Side-chain changes in a minibinder against a hydrogenase maturation protease

The target is a hydrogenase maturation protease from the Bacteroidota/Chlorobiota group.

Target sequence: MTPTTLIIGIGNELRGDDGAGPATARCLRELYPQADVMVVQQLTPDLVESVGSHDTVIFVDAAAGADHALIRQVIASRDRTAHGSHLMTPGQLLSLVDALDGRAPRNAFETAIPAQTFEHGAVLSSHAQKGIVEGVEAVCRLINEQQTPV

Starting binder sequence: MNLTEEEIVEEFDKIKDEYKDDPEELYEKLTEFYDYVMDNSNDPEKLKVATKIYVKLFHIIYN

Predicted starting complex, target first:
């Protein structure tokens, strides 16, 4: 049975470096046509079905103040400190999947992409563009490590 | 202190009806109540019921 992978690029492409997650996800879509790739402005509860139907889920989001792209493992968590009107974290989304008796992904990761500017209409900064390249490379290494060589 | 499954369903319905015309406030109030249930119950069946309703209401409201 072949493992399934979902990549979720998170951010608003109209707000400068907040588009770094979506940009990274679109690059990965081209490199891994067998992976499911979604681009969303924010995480929402209705994503539970998509997340719960994949073995590996990789969230890709911009991170202000980061110098380099970084991947870390994510576990289910109810993080109420980010509980504004529109924000849901990867950990909160995973907690919904767990609560529904769905098959939680065996592996979940968050890739943070460096970001500096978030103004409406701004293009991706050179800092973010470098971060996207690093993020794509890091996710590629992660996906290759999840596959078992024969 | 511990709501019954029926009380959970009823409260989600009240929130839905009260805020149906204000999607942002509706999302905030549903999330506040969902978190209250998750923090104040250890009964797995209540937690599952609350989660199903929370996810379902988001689908109905925003689709």
């Amino acid at each position: 049975m072949t493992p399934t992978t979902l990549i979720i690029g998170i951010g608003n492409e109209l707000r400068g470096d907040d588009g770094a997650g979506p940009a990274t996800a679109r690059c990965l879509r081209e490199l891994y046509p067998q992976a499911d790739v979604m681009v969303v402005q924010q995480l929402t509860p209705d994503l539970v079905e998509s997340v719960g139907s994949h073995d590996t889920v990789i969230f890709v989001d911009a991170a202000a103040g980061a110098d380099h792209a970084l991947i870390r493992q994510v576990i289910a968590s109810r993080d109420r400190t980010a509980h504004g009107s529109h924000l849901m974290t990867p950990g909160q989304l995973l907690s919904l999947v767990d609560a529904l008796d769905g098959r939680a992904p065996r592996n979940a990761f968050e890739t943070a992409i460096p970001a500096q500017t978030f103004e409406h209409g701004a293009v991706l900064s050179s800092h973010a563009q470098k971060g996207i390249v690093e993020g794509v490379e890091a996710v590629c290494r992660l996906i290759n490590e999840q596959q078992t060589p024969v | 202190m511990n709501l019954t499954e029926e009380e959970i369903v009823e409260e989600f319905d009240k929130i839905k009806d009260e805020y149906k015309d204000d999607p942002e406030e509706l999302y905030e109030k549903l999330t506040e109540f969902y978190d209250y249930v998750m923090d104040n119950s250890n009964d797995p069946e209540k937690l599952k019921v609350a989660t199903k309703i929370y996810v379902k209401l988001f689908h109905i409201i925003y689709n």

All structures and effects described here are predictions from a structural model, plausible but untested by experiment.

The first variant, M38F+D39L+N42D, alters the binder's second helix and the following loop. M38 rests against target R78, D39 forms a salt bridge with it, and N42 has no stable contact. Predicted affinity rises, and the variant becomes the parent for further changes. F38 reaches target R78 and S95, while L39 and D42 make no lasting contact. Binder Y34 also gains target R78, and binder L47 gains target A99. The broader packing may help, but no single change can be credited.

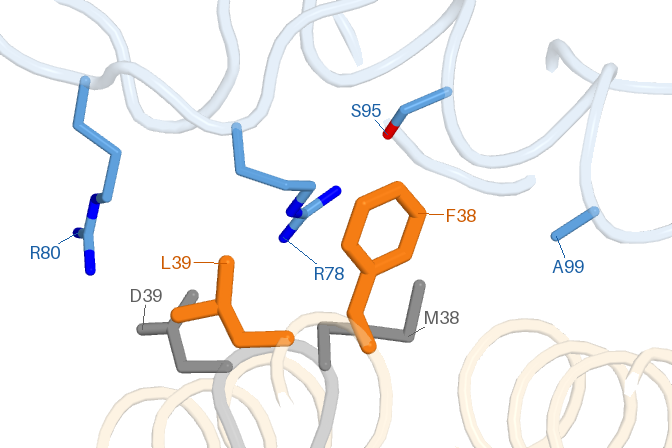
M38F+D39L near target R78, R80, S95 and A99, with old side chains gray, new ones orange and target residues blue. In every panel, a dashed line is a polar contact in that particular model; only those that persist from model to model count as bonds in the text.

V55L enlarges a third-helix valine that touches target P45 and V48. Predicted affinity holds level, and the parent is kept. Leucine retains P45 and trades V48 for target L96 and L100, apparently an even exchange of nonpolar contacts.

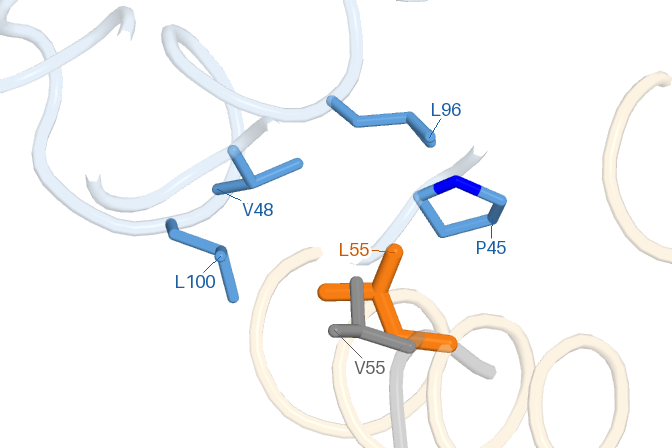
V55L with target P45, V48, L96 and L100.

F38L removes the ring lying against target R78 and S95. Predicted affinity falls, so F38 stays. The model cannot place this variant reliably, but leucine may cover the site less well than a broad, flat ring.

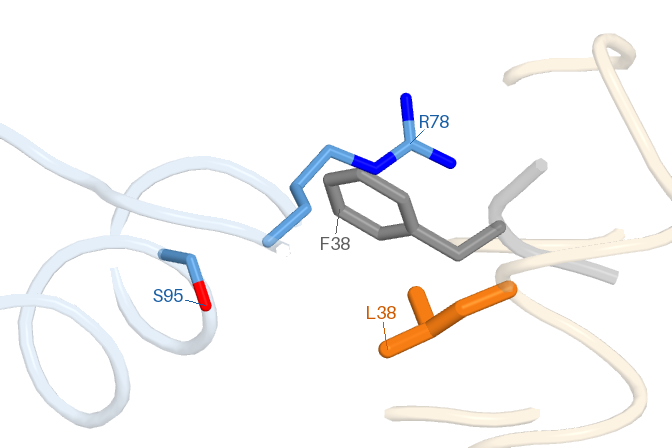
F38L beside target R78 and S95.

E28L+Y54W+F58W replaces a second-helix glutamate paired with target R80, and two third-helix rings that meet target L96 and P45, respectively. Predicted affinity falls sharply, and the changes are dropped. No dependable binding arrangement emerges. The lost salt bridge or crowding by either tryptophan could be responsible.

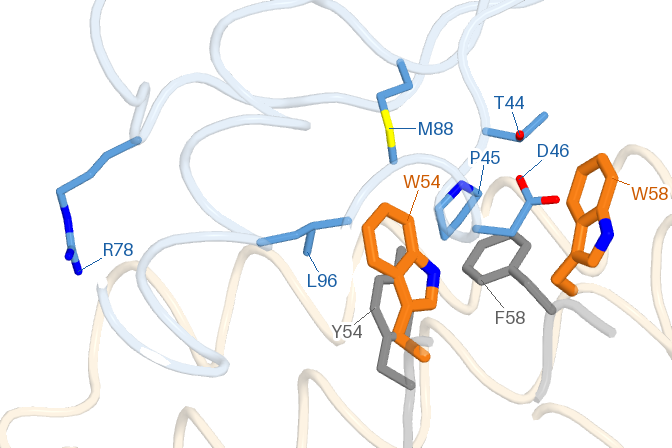
Y54W+F58W with target T44, P45, D46, R78, M88 and L96.

In E28R+T31F+N63D, the original residues are the same glutamate, a threonine that grazes target R78 and R80, and a terminal asparagine without a stable contact. The result is a large fall in predicted affinity, and the parent stands. The variant's placement is uncertain, though charge repulsion from target R80 and excess bulk at binder position 31 are both plausible causes.

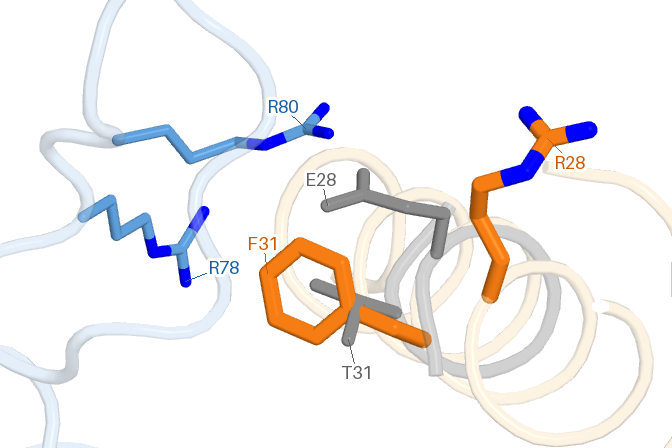
E28R+T31F near target R78 and R80.

K48R exchanges a third-helix lysine that leans on target L100. Predicted affinity is essentially unchanged, and lysine is retained. Arginine only brushes target A99 and L100, and its similar charge and reach may explain the tolerance.

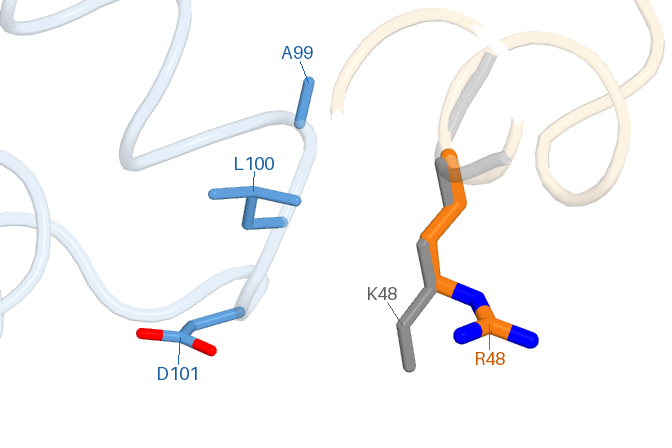
K48R with target A99, L100 and D101.

V55Y puts an aromatic ring in place of the valine against target P45 and V48. Predicted affinity falls steeply, so V55 remains. The model finds no convincing fit. Since leucine is tolerated, tyrosine is probably too bulky or too polar for this nonpolar patch.

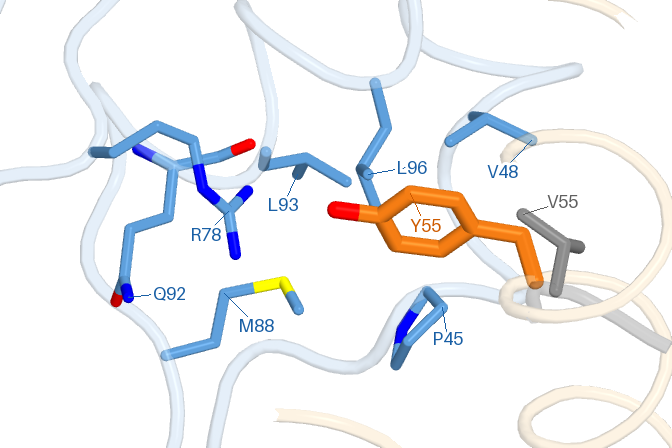
V55Y laid onto the parent's pose, with target P45, V48, R78, M88, Q92, L93 and L96.

Y34D replaces a second-helix tyrosine that contacts target R78 and L96. With this change predicted affinity falls, and it is discarded. The bound position is unresolved, but a negative charge may be costly beside the nonpolar L96.

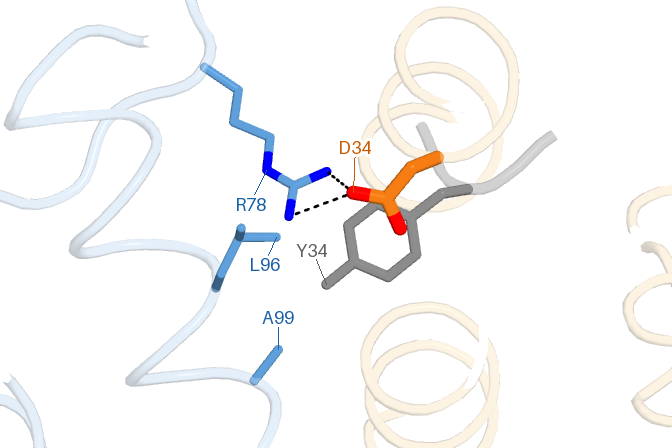
Y34D with target R78, L96 and A99.

F38H+F58Y+H59A spans both contacting helices. In the parent, F38 meets target R78 and S95, F58 meets target P45, and H59 lightly touches target D46. Predicted affinity stays about the same, and the parent is kept. The binder shifts, with H38 hydrogen-bonding to target R78 and Y58 covering target T44, P45 and D46. Binder Y27 and Y54 gain contact with P45, while binder Y34 and D35 lose R78, so gains and losses may cancel.

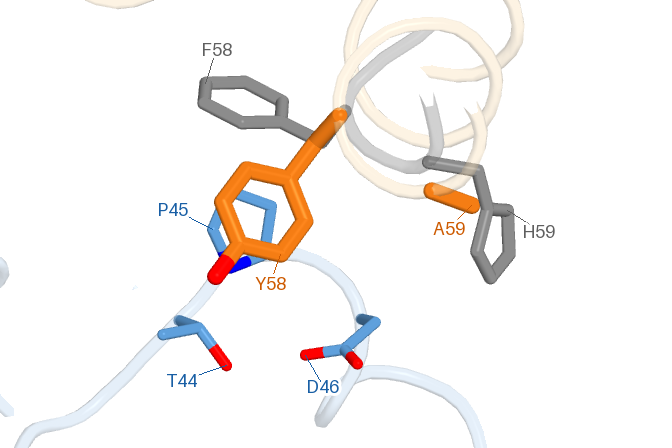
F58Y+H59A beside target T44, P45 and D46.

L47Y alters a third-helix leucine that sits against target A99. Predicted affinity falls, and leucine stays. No trustworthy pose is available to explain this, although the larger ring may fit poorly there.

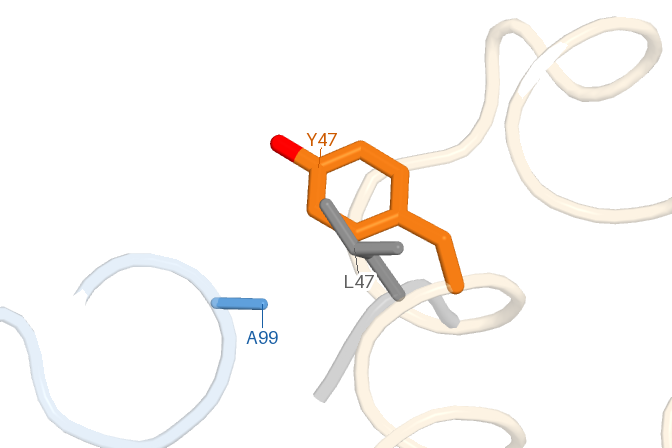
L47Y beside target A99.

Y34N returns to the tyrosine resting on target R78 and L96. Predicted affinity rises sharply, making this variant the parent. N34 itself only skims L96, but the binder settles differently: its Y27 reaches target P45, and its D35 and F38 reach target R80. D35 gives up its salt bridge to R78, and binder L47 and T51 leave target A99. A smaller, neutral residue may permit this repositioning without the cost of aspartate's charge.

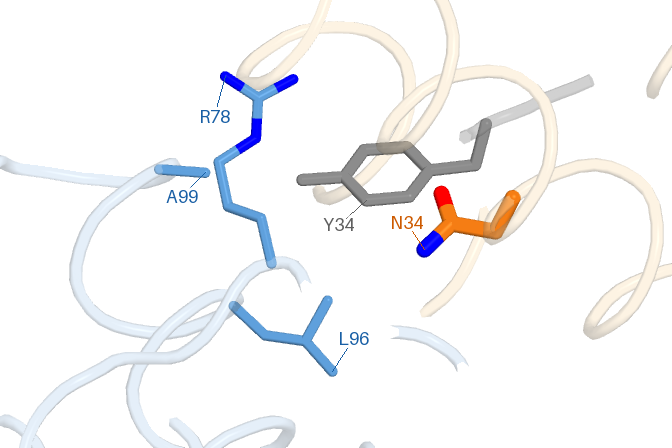
Y34N with target R78, L96 and A99.

F38H is now made alone. In this parent, F38 lies among target R80, S95, L96 and A99 and forms a backbone hydrogen bond to target R78. A fall in predicted affinity leaves F38 in place. Histidine keeps the hydrogen bond but loses the packing, although binder T51 regains A99. The smaller, more polar ring probably fills the site less well.

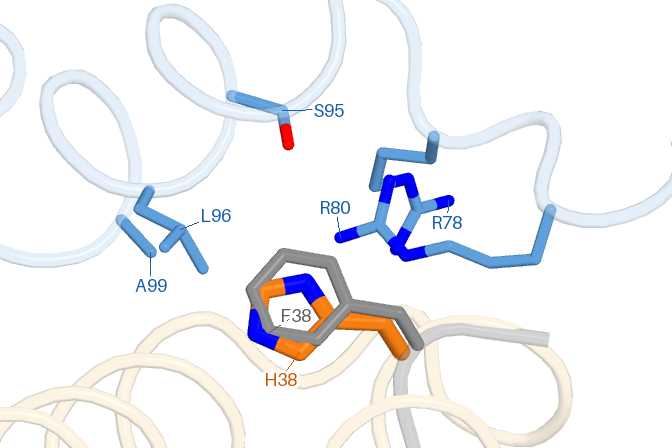
F38H among target R78, R80, S95, L96 and A99.

H59R replaces a histidine near the end of the third helix that touches target D46. Predicted affinity rises, and the change is carried forward. Arginine hydrogen-bonds to the D46 backbone and forms a salt bridge with target E49, suggesting that its length and positive charge suit this acidic patch.

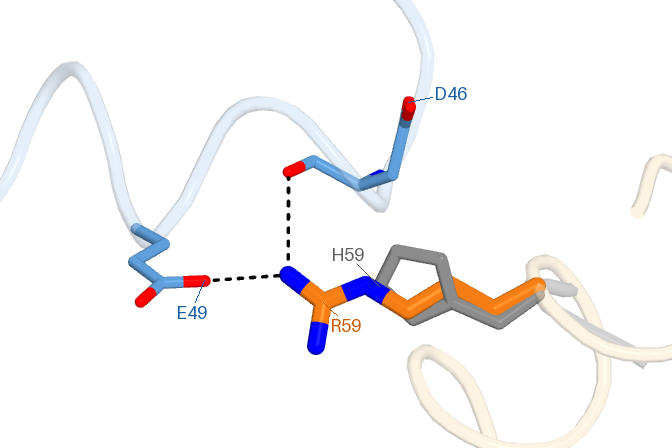
H59R beside target D46 and E49.

V55A+F58L+N63Q changes the valine on target P45 and V48, the phenylalanine across target T44, P45 and D46, and the unengaged terminal residue. Predicted affinity falls markedly, and none of the changes is kept. The complex is not modelled with confidence. Shrinking both side chains around P45 likely removes useful packing, though their effects cannot be separated.

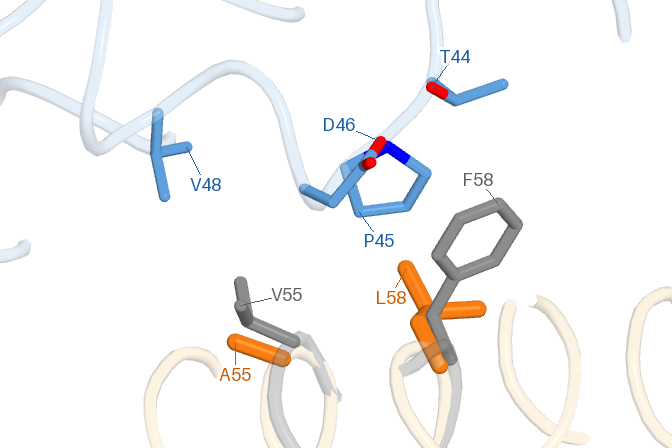
V55A+F58L laid onto the parent's pose, with target T44, P45, D46 and V48.

I61L alters a third-helix residue with no persistent target contact. Predicted affinity shows no clear change, and the parent stands. Leucine also stays off the target, which probably explains the result.

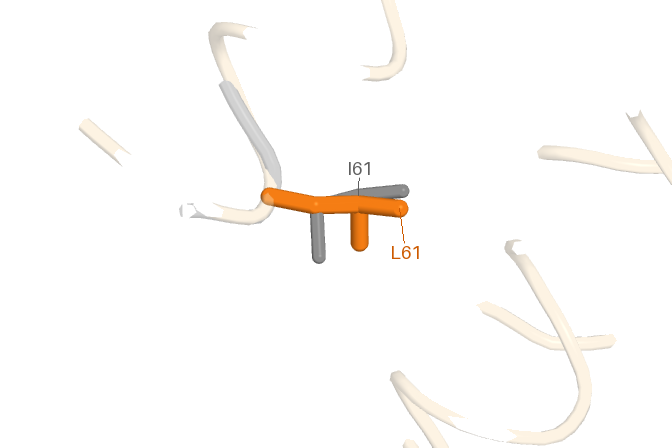
I61L, with no target residue close enough to draw.

E18K reverses the charge of a first-helix residue that does not engage the target. Predicted affinity is again steady, so E18 is retained. Lysine finds no partner either, and is presumably too distant to matter.

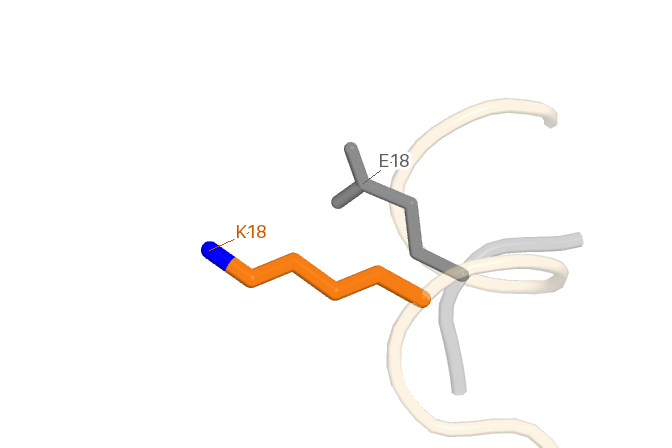
E18K, with no target residue close enough to draw.

F38I substitutes a branched aliphatic residue for the phenylalanine that contacts target R80, S95, L96 and A99 and makes a backbone hydrogen bond to target R78. Predicted affinity falls far below the parent's, and the change is rejected. Isoleucine touches only R78 and R80 and loses the hydrogen bond, while binder T51 regains A99. Its shorter side chain, branched near the backbone, probably cannot reach the target helix as the ring does.

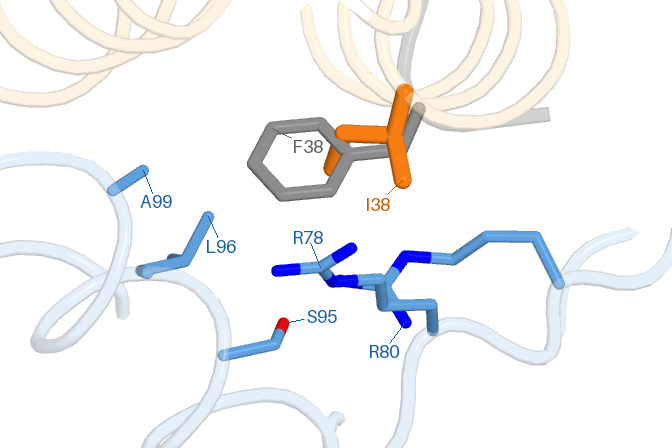
F38I among target R78, R80, S95, L96 and A99.

The best design overall carries Y34N+M38F+D39L+N42D+H59R. Its interface is confidently modelled, and its predicted affinity is far above that of the starting binder.

Final binder sequence: MNLTEEEIVEEFDKIKDEYKDDPEELYEKLTEFNDYVFLNSDDPEKLKVATKIYVKLFRIIYN

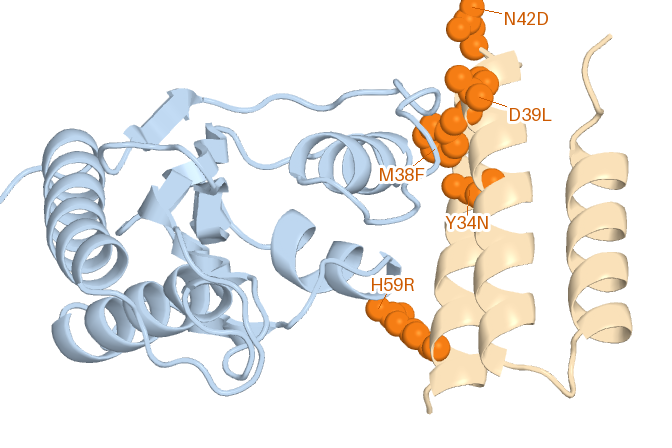
The final complex, with the target pale blue, the binder pale orange and side chains that differ from the start as orange spheres.

Against this target, the predictions favor nonpolar packing bordered by complementary charges. On the binder's second helix, they favor phenylalanine at 38, spanning target R80, S95, L96 and A99, and a small, neutral asparagine at 34. Binder Y27, Y54, V55 and F58 surround target P45, with a modest aliphatic side chain preferred at 55 and phenylalanine, or perhaps tyrosine, suitable at 58. Binder T51 and K52 cover target L100, and binder L39 meets target R80 and T81.

Among charged residues, the predictions favor arginine at binder position 59, facing target E49. Binder D35, D42 and K48 pair with target R80, R78 and D101, respectively, although the separate value of these salt bridges is not established. The changes to avoid are leucine, isoleucine or histidine alone at 38, aspartate at 34, and tyrosine at 47 or 55. Combined variants also argue, less directly, against replacing binder E28, adding bulk at 31, placing tryptophans at 54 and 58, or shrinking 55 and 58 together.